The target is the Fe-S cluster assembly protein HesB from Nocardioides.

Target sequence: MLTLTENASTIVKQLTHVPEAPETAGLRISGAAEEGFAVTAAGQPEAGDSVVEQDGAVVYLDATAAQQLDAMVLDAGVDDTGAVQFGLTAQA

Starting minibinder sequence: SRYISKKPIVEEYLRELEEYRKKGRPFSKEVLLLGLRFFSRMIGGDLDEDFRRAFNRFLEKLSNEKEISDELFSELKEFFEEILERYFQ

Folding the sequences together gives this model.
């Protein structure tokens, strides 16, 4: 199962726990490594999505992403321009 | 470690815009704005000043409209297409 670093959990909450957003808002990761994963802010899961909830952060994964990211860690940071970047590493 | 590339993120938002327009039903405006604000956080620092100002204008327009016009969606789609062509070749 995908896990989140503390930084990733914090940033996912910052991006999805905003005024006017549905309570089911979360980060959605879709696609496959071969094409590059897509990351979006989604208002709710799509049918068949896997759900990862950690420290109040919610991440939705389509079936392919859930399988390919099962042994991975999602990290996140903010660069000096204020842009968010997500990264993936293997679980130890 | 491996960073998630920003090009698929832009491509996905283009696809979502087309799906919204194509189905002839509004998504919740709040969900569209959620996605656009997220997009701004992901690539805002990579854009030059003119593109960043244009993006903020789109957010303002969308926030103020009760119903989002086909014209505004076309403008937004063209804007994202230009971002892909210019910054993510």
């Amino acid at each position: 199962m995908l896990t989140l670093t503390e930084n990733a959990s914090t940033i996912v909450k910052q991006l999805t726990h905003v005024p006017e957003a549905p309570e089911t808002a979360g980060l959605r990761i879709s696609g496959a490594a071969e094409e590059g994963f897509a990351v979006t802010a989604a208002g709710q899961p799509e049918a068949g999505d896997s759900v990862v909830e950690q420290d109040g952060a919610v991440v939705y994964l389509d079936a392919t992403a859930a399988q390919q990211l099962d042994a991975m860690v999602l990290d996140a940071g903010v660069d000096d321009t204020g842009a968010v970047q997500f990264g993936l590493t293997a679980q130890a | 470690s491996r960073y998630i590339s920003k090009k698929p993120i832009v491509e996905e938002y283009l696809r979502e815009l087309e799906e919204y327009r194509k189905k002839g039903r509004p998504f919740s405006k709040e969900v569209l704005l959620l996605g656009l604000r997220f997009f701004s956080r992901m690539i805002g620092g990579d854009l030059d000043e003119d593109f960043r100002r244009a993006f903020n204008r789109f957010l303002e327009k969308l926030s103020n409209e009760k119903e989002i016009s086909d014209e505004l969606f076309s403008e937004l789609k063209e804007f994202f297409e230009e971002i892909l062509e210019r910054y993510f070749q």

All structures and outcomes here are computed predictions, and none has been tested by experiment.

Candidate 1 substitutes I to T at position 9, in the binder's first helix, where the isoleucine rests against target V39. What happens to predicted affinity?

Result: It decreases sharply, and the starting design is kept. T9 finds no steady partner, the binder shifts, and its E12 loses target A38 and T40. Threonine is probably too small and polar to hold this helix in place.

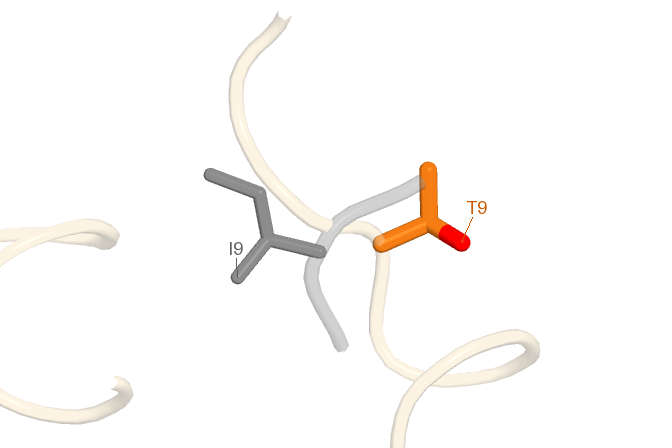
I to T at position 9, with the old binder overlaid on the new pose, the old side chain gray and the new orange; target residues, otherwise blue, are too distant to appear. Dashes in these pictures mark polar contacts in a single prediction; the text goes by what most predictions agree on, which may be fewer bonds.

Candidate 2 makes E to D at position 12 and M to A at position 42. Binder E12 lies against target A38 and T40, while M42, in the second helix, meets target V84 and F86. How do shorter side chains fare?

Result: Predicted affinity decreases. D12 only grazes target A38, and A42 hardly reaches target A83 and V84. Either shortening could be responsible, since both give up packing.

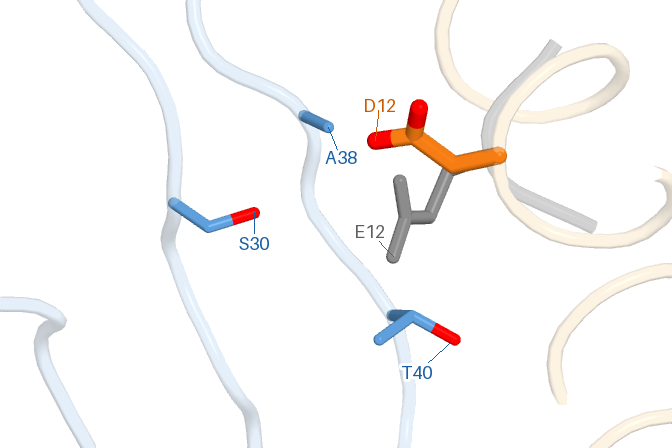
E to D at position 12, with target S30, A38 and T40.

Candidate 3 alters the binder's opening loop: S to A at position 1, R to K at position 2 and I to V at position 4. S1 touches target T89, R2 shares a backbone hydrogen bond with target L88, and I4 contacts target V39, F86 and L88. What follows?

Result: There is a decrease in predicted affinity. K2 preserves its backbone bond, but A1 makes only glancing contact, and V4 loses target L88 and a backbone bond to F86. Isoleucine's extra carbon may help seat the loop.

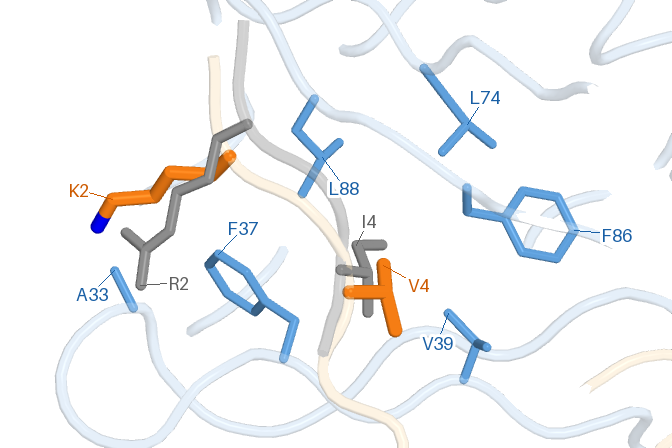
I to V at position 4 and R to K at position 2, near target V39, F86 and L88.

Candidate 4 combines E to T at position 12, L to Y at position 34 and R to L at position 41. E12 touches target A38 and T40; in the second helix, L34 meets target A21 and A41, and R41 meets target L15 and V84. What is the net effect?

Result: Predicted affinity is about unchanged, so the starting design stays. Y34 gains broad contact and hydrogen bonds to the backbone of target G26 and A42, while T12 and L41 give up some packing. Gains and losses may cancel.

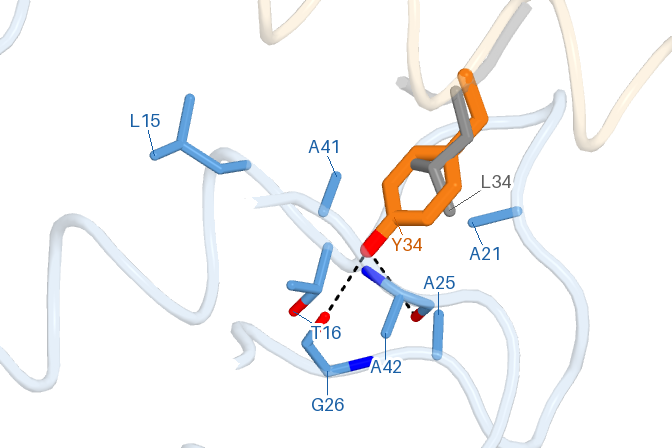
L to Y at position 34, with target T16, A21, G26 and A42.

Candidate 5 makes P to D at position 8 and Y to R at position 13. P8 sits against target A38, and Y13 brushes target T40. How does the first helix take these charges?

Result: The pair decreases predicted affinity. D8 still touches target A38 and R13 hydrogen bonds to target T40, but binder I9 leaves target V39 and binder I4 loses its backbone bond to target F86. These losses may outweigh the new bond.

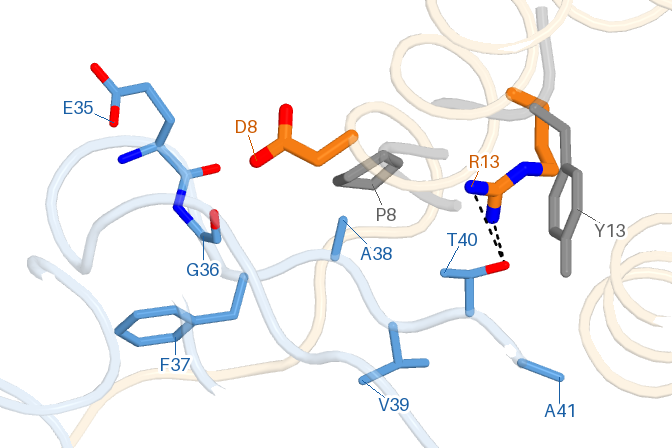
P to D at position 8 and Y to R at position 13, along target E35 to A41.

Candidate 6 substitutes M to Q at position 42, where methionine nestles against target V84 and F86. What does an amide do here?

Result: Predicted affinity increases greatly, making this the best design so far. Q42 hydrogen bonds to the backbone of target V39, probably because glutamine combines methionine's reach with a polar tip. The opening loop also rearranges: its backbone bonds to target F86 and L88 give way to one between binder Y3 and target F37, and Y3 settles against target M72 and L88.

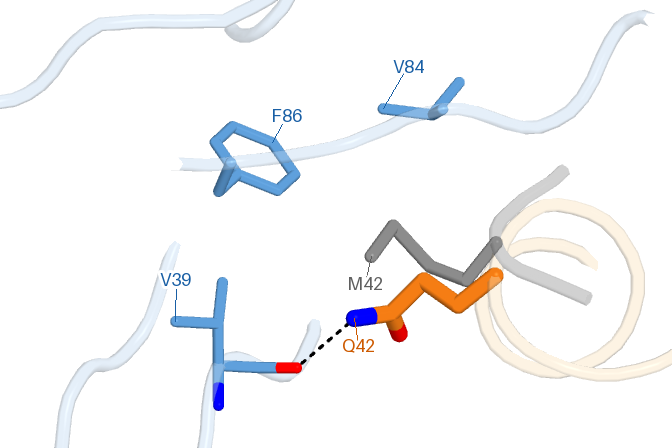
M to Q at position 42, with target V39, V84 and F86.

Candidate 7 makes I to T at position 9 with Q42 in place. Binder I9 now touches target A38. How does threonine fare in this setting?

Result: Predicted affinity decreases steeply, and no reliable binding pose emerges. I9 appears to matter more than its modest contact suggests.

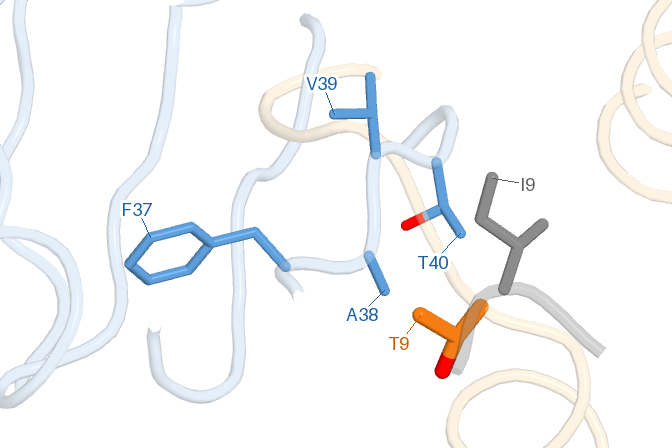
I to T at position 9, overlaid on the earlier design's pose beside target F37 to T40.

Candidate 8 pairs S to N at position 5 with I to T at position 9. Loop residue S5 touches target G36 and bonds to the backbone of F37, while I9 meets target A38. What does the pair do?

Result: A large decrease in predicted affinity follows, and the binder's placement is uncertain. T9 did this alone, so little can be inferred about N5.

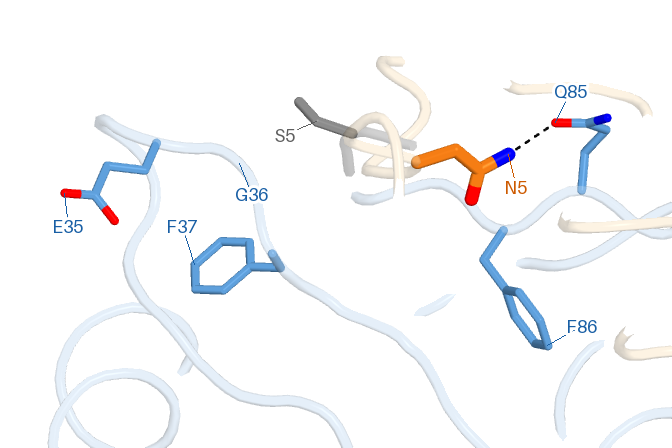
S to N at position 5, near target E35, G36 and F37.

Candidate 9 makes S to N at position 1, I to P at position 9 and V to H at position 31. The old residues contact target G87 and L88, A38, and P22 and G43, respectively. How does predicted affinity respond?

Result: It decreases sharply. H31 keeps valine's partners, but N1 scarcely meets the target, P9 lies against target T40, and binder Y3 loses target M72 and L88. Proline lacks a backbone hydrogen bond donor and may distort the helix, though its effect is not isolated.

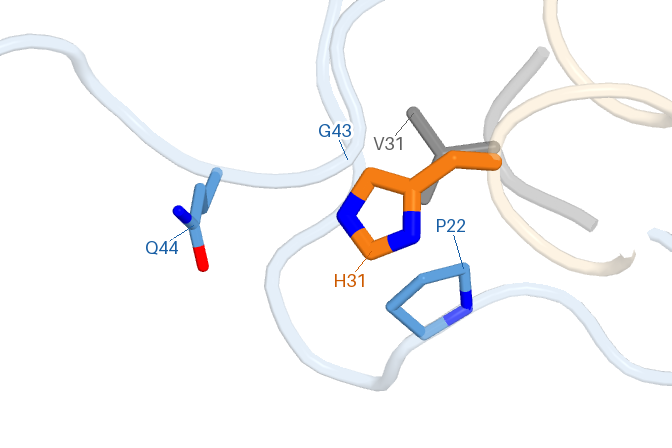
V to H at position 31, with target P22, G43 and Q44.

Candidate 10 combines S to N at position 5, P to A at position 8 and E to Q at position 16. S5 contacts target G36 and F37, P8 touches target G36 and A38, and E16 skims target T40 and A41. What is the outcome?

Result: Predicted affinity increases, and all three substitutions join the best design so far. N5 keeps serine's contacts, A8 and binder E12 rest on target A38, and Q16 hydrogen bonds to target T40. The new bond or alanine's preference for helices could contribute; they cannot be separated here.

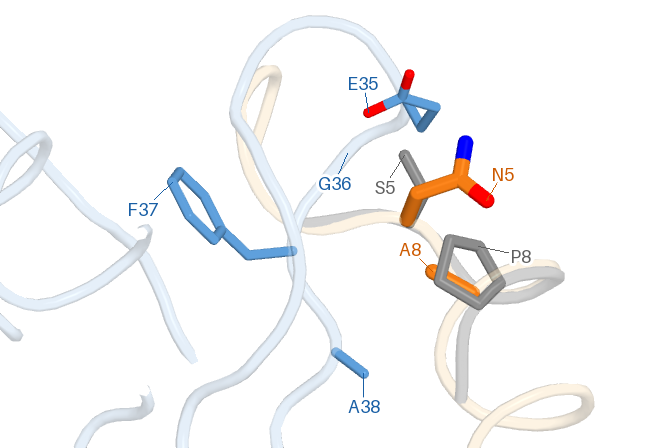
P to A at position 8 and S to N at position 5, beside target E35 to A38.

Candidate 11 makes I to K at position 4, I to R at position 9 and Y to N at position 13. I4 lies among target V39, F86, G87 and L88, I9 on target A38, and Y13 on target T40. What happens?

Result: Predicted affinity decreases greatly, with no dependable pose to inspect. A likely cause is the cost of putting charges against nonpolar surfaces.

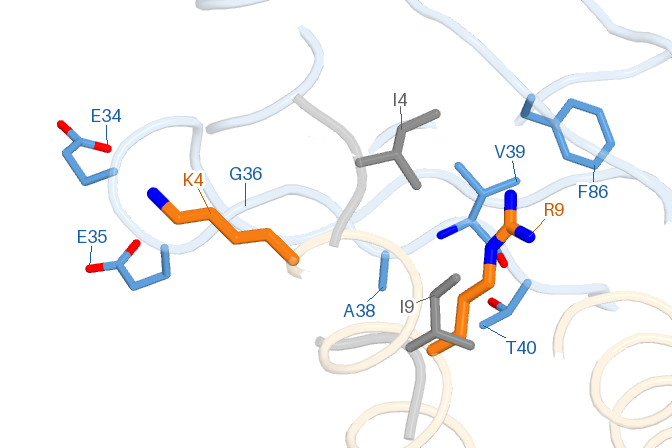
I to R at position 9 and I to K at position 4, overlaid on the earlier design's pose near target A38, V39 and F86.

Candidate 12 makes Y to H at position 3, I to V at position 9 and L to D at position 34. The old side chains touch target M72 and L88, A38, and A41, respectively. How does this combination fare?

Result: The decrease in predicted affinity is large. H3 retains the backbone bond to target F37 but leaves M72 and L88, V9 stays on target A38, and D34 trades target A41 for V18. Lost nonpolar packing at positions 3 and 34 is one plausible explanation.

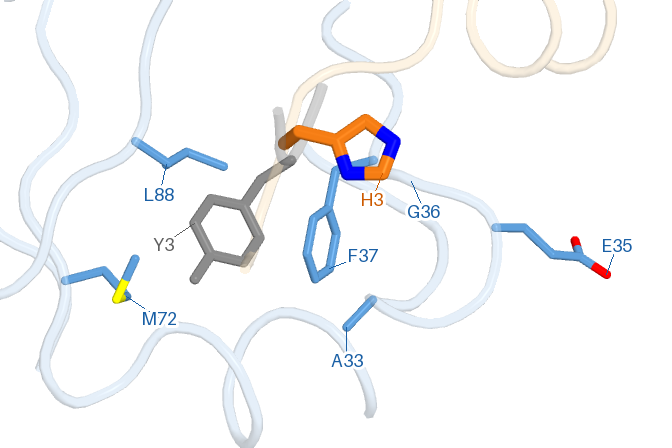
Y to H at position 3, with target G36, F37, M72 and L88.

Candidate 13 makes A to Y at position 8 and I to V at position 9, both of which rest on target A38. What comes of enlarging one and shrinking the other?

Result: Predicted affinity decreases. Y8 spreads across target G36 to A38 and V9 keeps its contact, but binder S1 loses its bond to target L88, and binder Y3 leaves target M72 and L88. The bulky ring may displace the loop, or valine may fill its site less well.

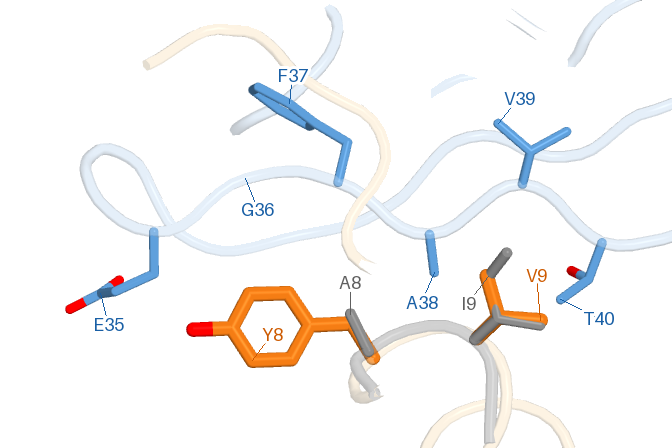
A to Y at position 8 and I to V at position 9, along target E35 to T40.

Candidate 14 substitutes I to N at position 9, against target A38. How does asparagine compare?

Result: Asparagine decreases predicted affinity, despite hydrogen bonding to the backbone of target V39. Binder R41 also loses its bond to target G82. The new polar contact apparently does not repay the loss of isoleucine's nonpolar bulk.

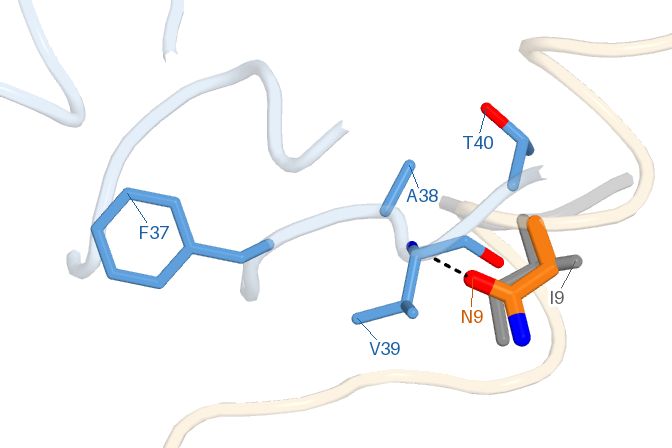
I to N at position 9, beside target F37 to T40.

Candidate 15 makes Y to M at position 3, P to N at position 26 and E to N at position 30. Y3 covers target M72 and L88, the backbone of loop residue P26 bonds to target Q44, and E30 touches target E20. What changes?

Result: Predicted affinity holds roughly steady, and the substitutions are not kept. M3 preserves tyrosine's contacts, suggesting that a flexible nonpolar chain can serve here. N26 has no lasting contact, while N30 adds a hydrogen bond to the backbone of target E20.

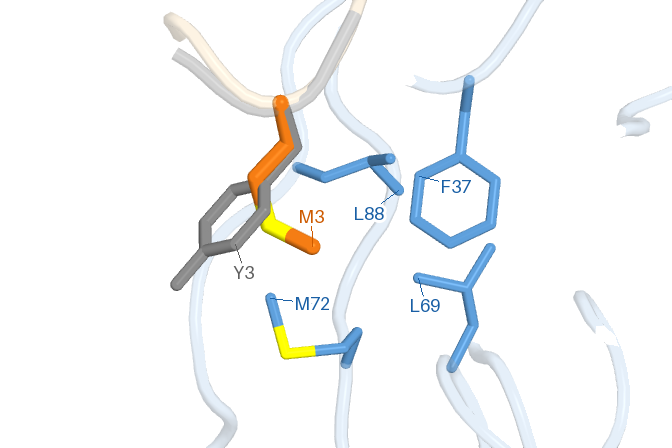
Y to M at position 3, with target F37, L69, M72 and L88.

Candidate 16 makes I to F at position 9, R to I at position 15 and F to Y at position 38. I9 touches target A38, R15 forms a salt bridge with target E46, and F38 sits among target L15, L27, V39, T40, A41 and F86. What follows?

Result: Predicted affinity decreases steeply. F9 lies on target T40, the salt bridge disappears, and Y38 bonds to the backbone of target V39 but loses L27. Binder Q16 also loses its bond to target T40. Crowding, the missing charge pair or a buried hydroxyl could each contribute.

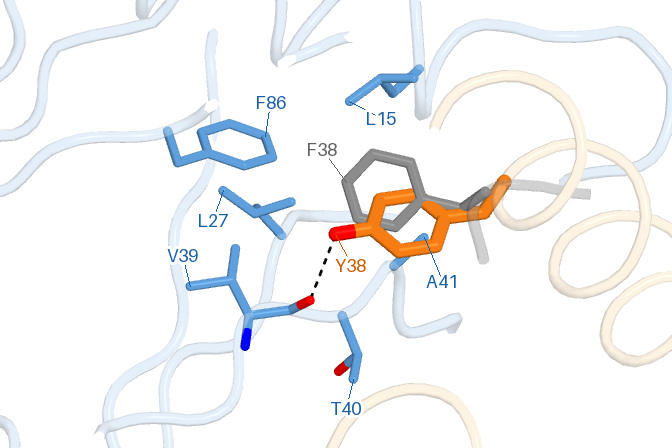
F to Y at position 38, among target L15, L27, V39 and F86.

Candidate 17 makes Y to V at position 13 and F to L at position 58. Y13 leans on target T40, while F58, in the third helix, has no stable target contact. How does the design respond?

Result: Predicted affinity increases, and both substitutions are kept. Neither new residue steadily touches the target, so their own contacts do not explain the gain. Binder R41 now reaches target L15 and binder Q42 reaches target F86, perhaps through repacking within the binder.

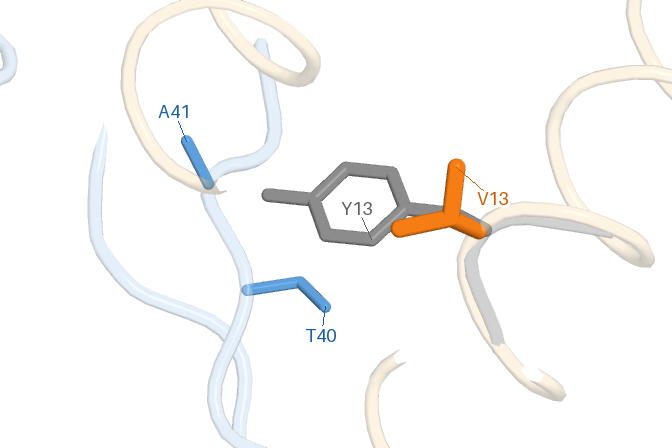
Y to V at position 13, with target T40 and A41.

Candidate 17 is the best design overall, with predicted affinity far above that of the start. It carries the new residues N5, A8, V13, Q16, Q42 and L58.

Final sequence: SRYINKKAIVEEVLRQLEEYRKKGRPFSKEVLLLGLRFFSRQIGGDLDEDFRRAFNRLLEKLSNEKEISDELFSELKEFFEEILERYFQ

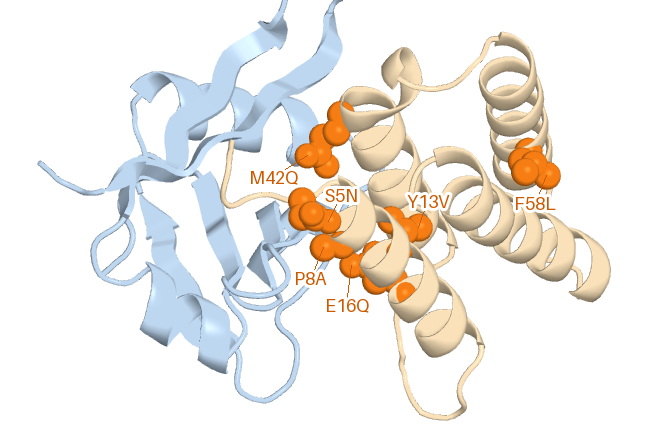
The final complex, with the target pale blue, the binder pale orange and side chains that differ from the start as orange spheres.

The predictions favor a binder whose opening loop pairs with the backbone of target F37, with tyrosine or perhaps methionine at position 3 against target M72 and L88, and isoleucine at position 4 against target V39 and F86. In the first helix, they favor isoleucine at position 9, since every candidate replacing it loses predicted affinity. Binder A8, V13 and Q16 are supported only in combination, while binder E12 and R15 form salt bridges with target R28 and E46.

In the second helix, F38 covers the nonpolar patch around target L15, L27 and F86, and R41 holds target L15 and V84. Glutamine at position 42, bonding to the backbone of target V39, gives the clearest single gain. The predictions disfavor polar residues at position 9, and combinations that shrink or charge the nonpolar anchors or dislodge the opening loop, even when they add contacts elsewhere.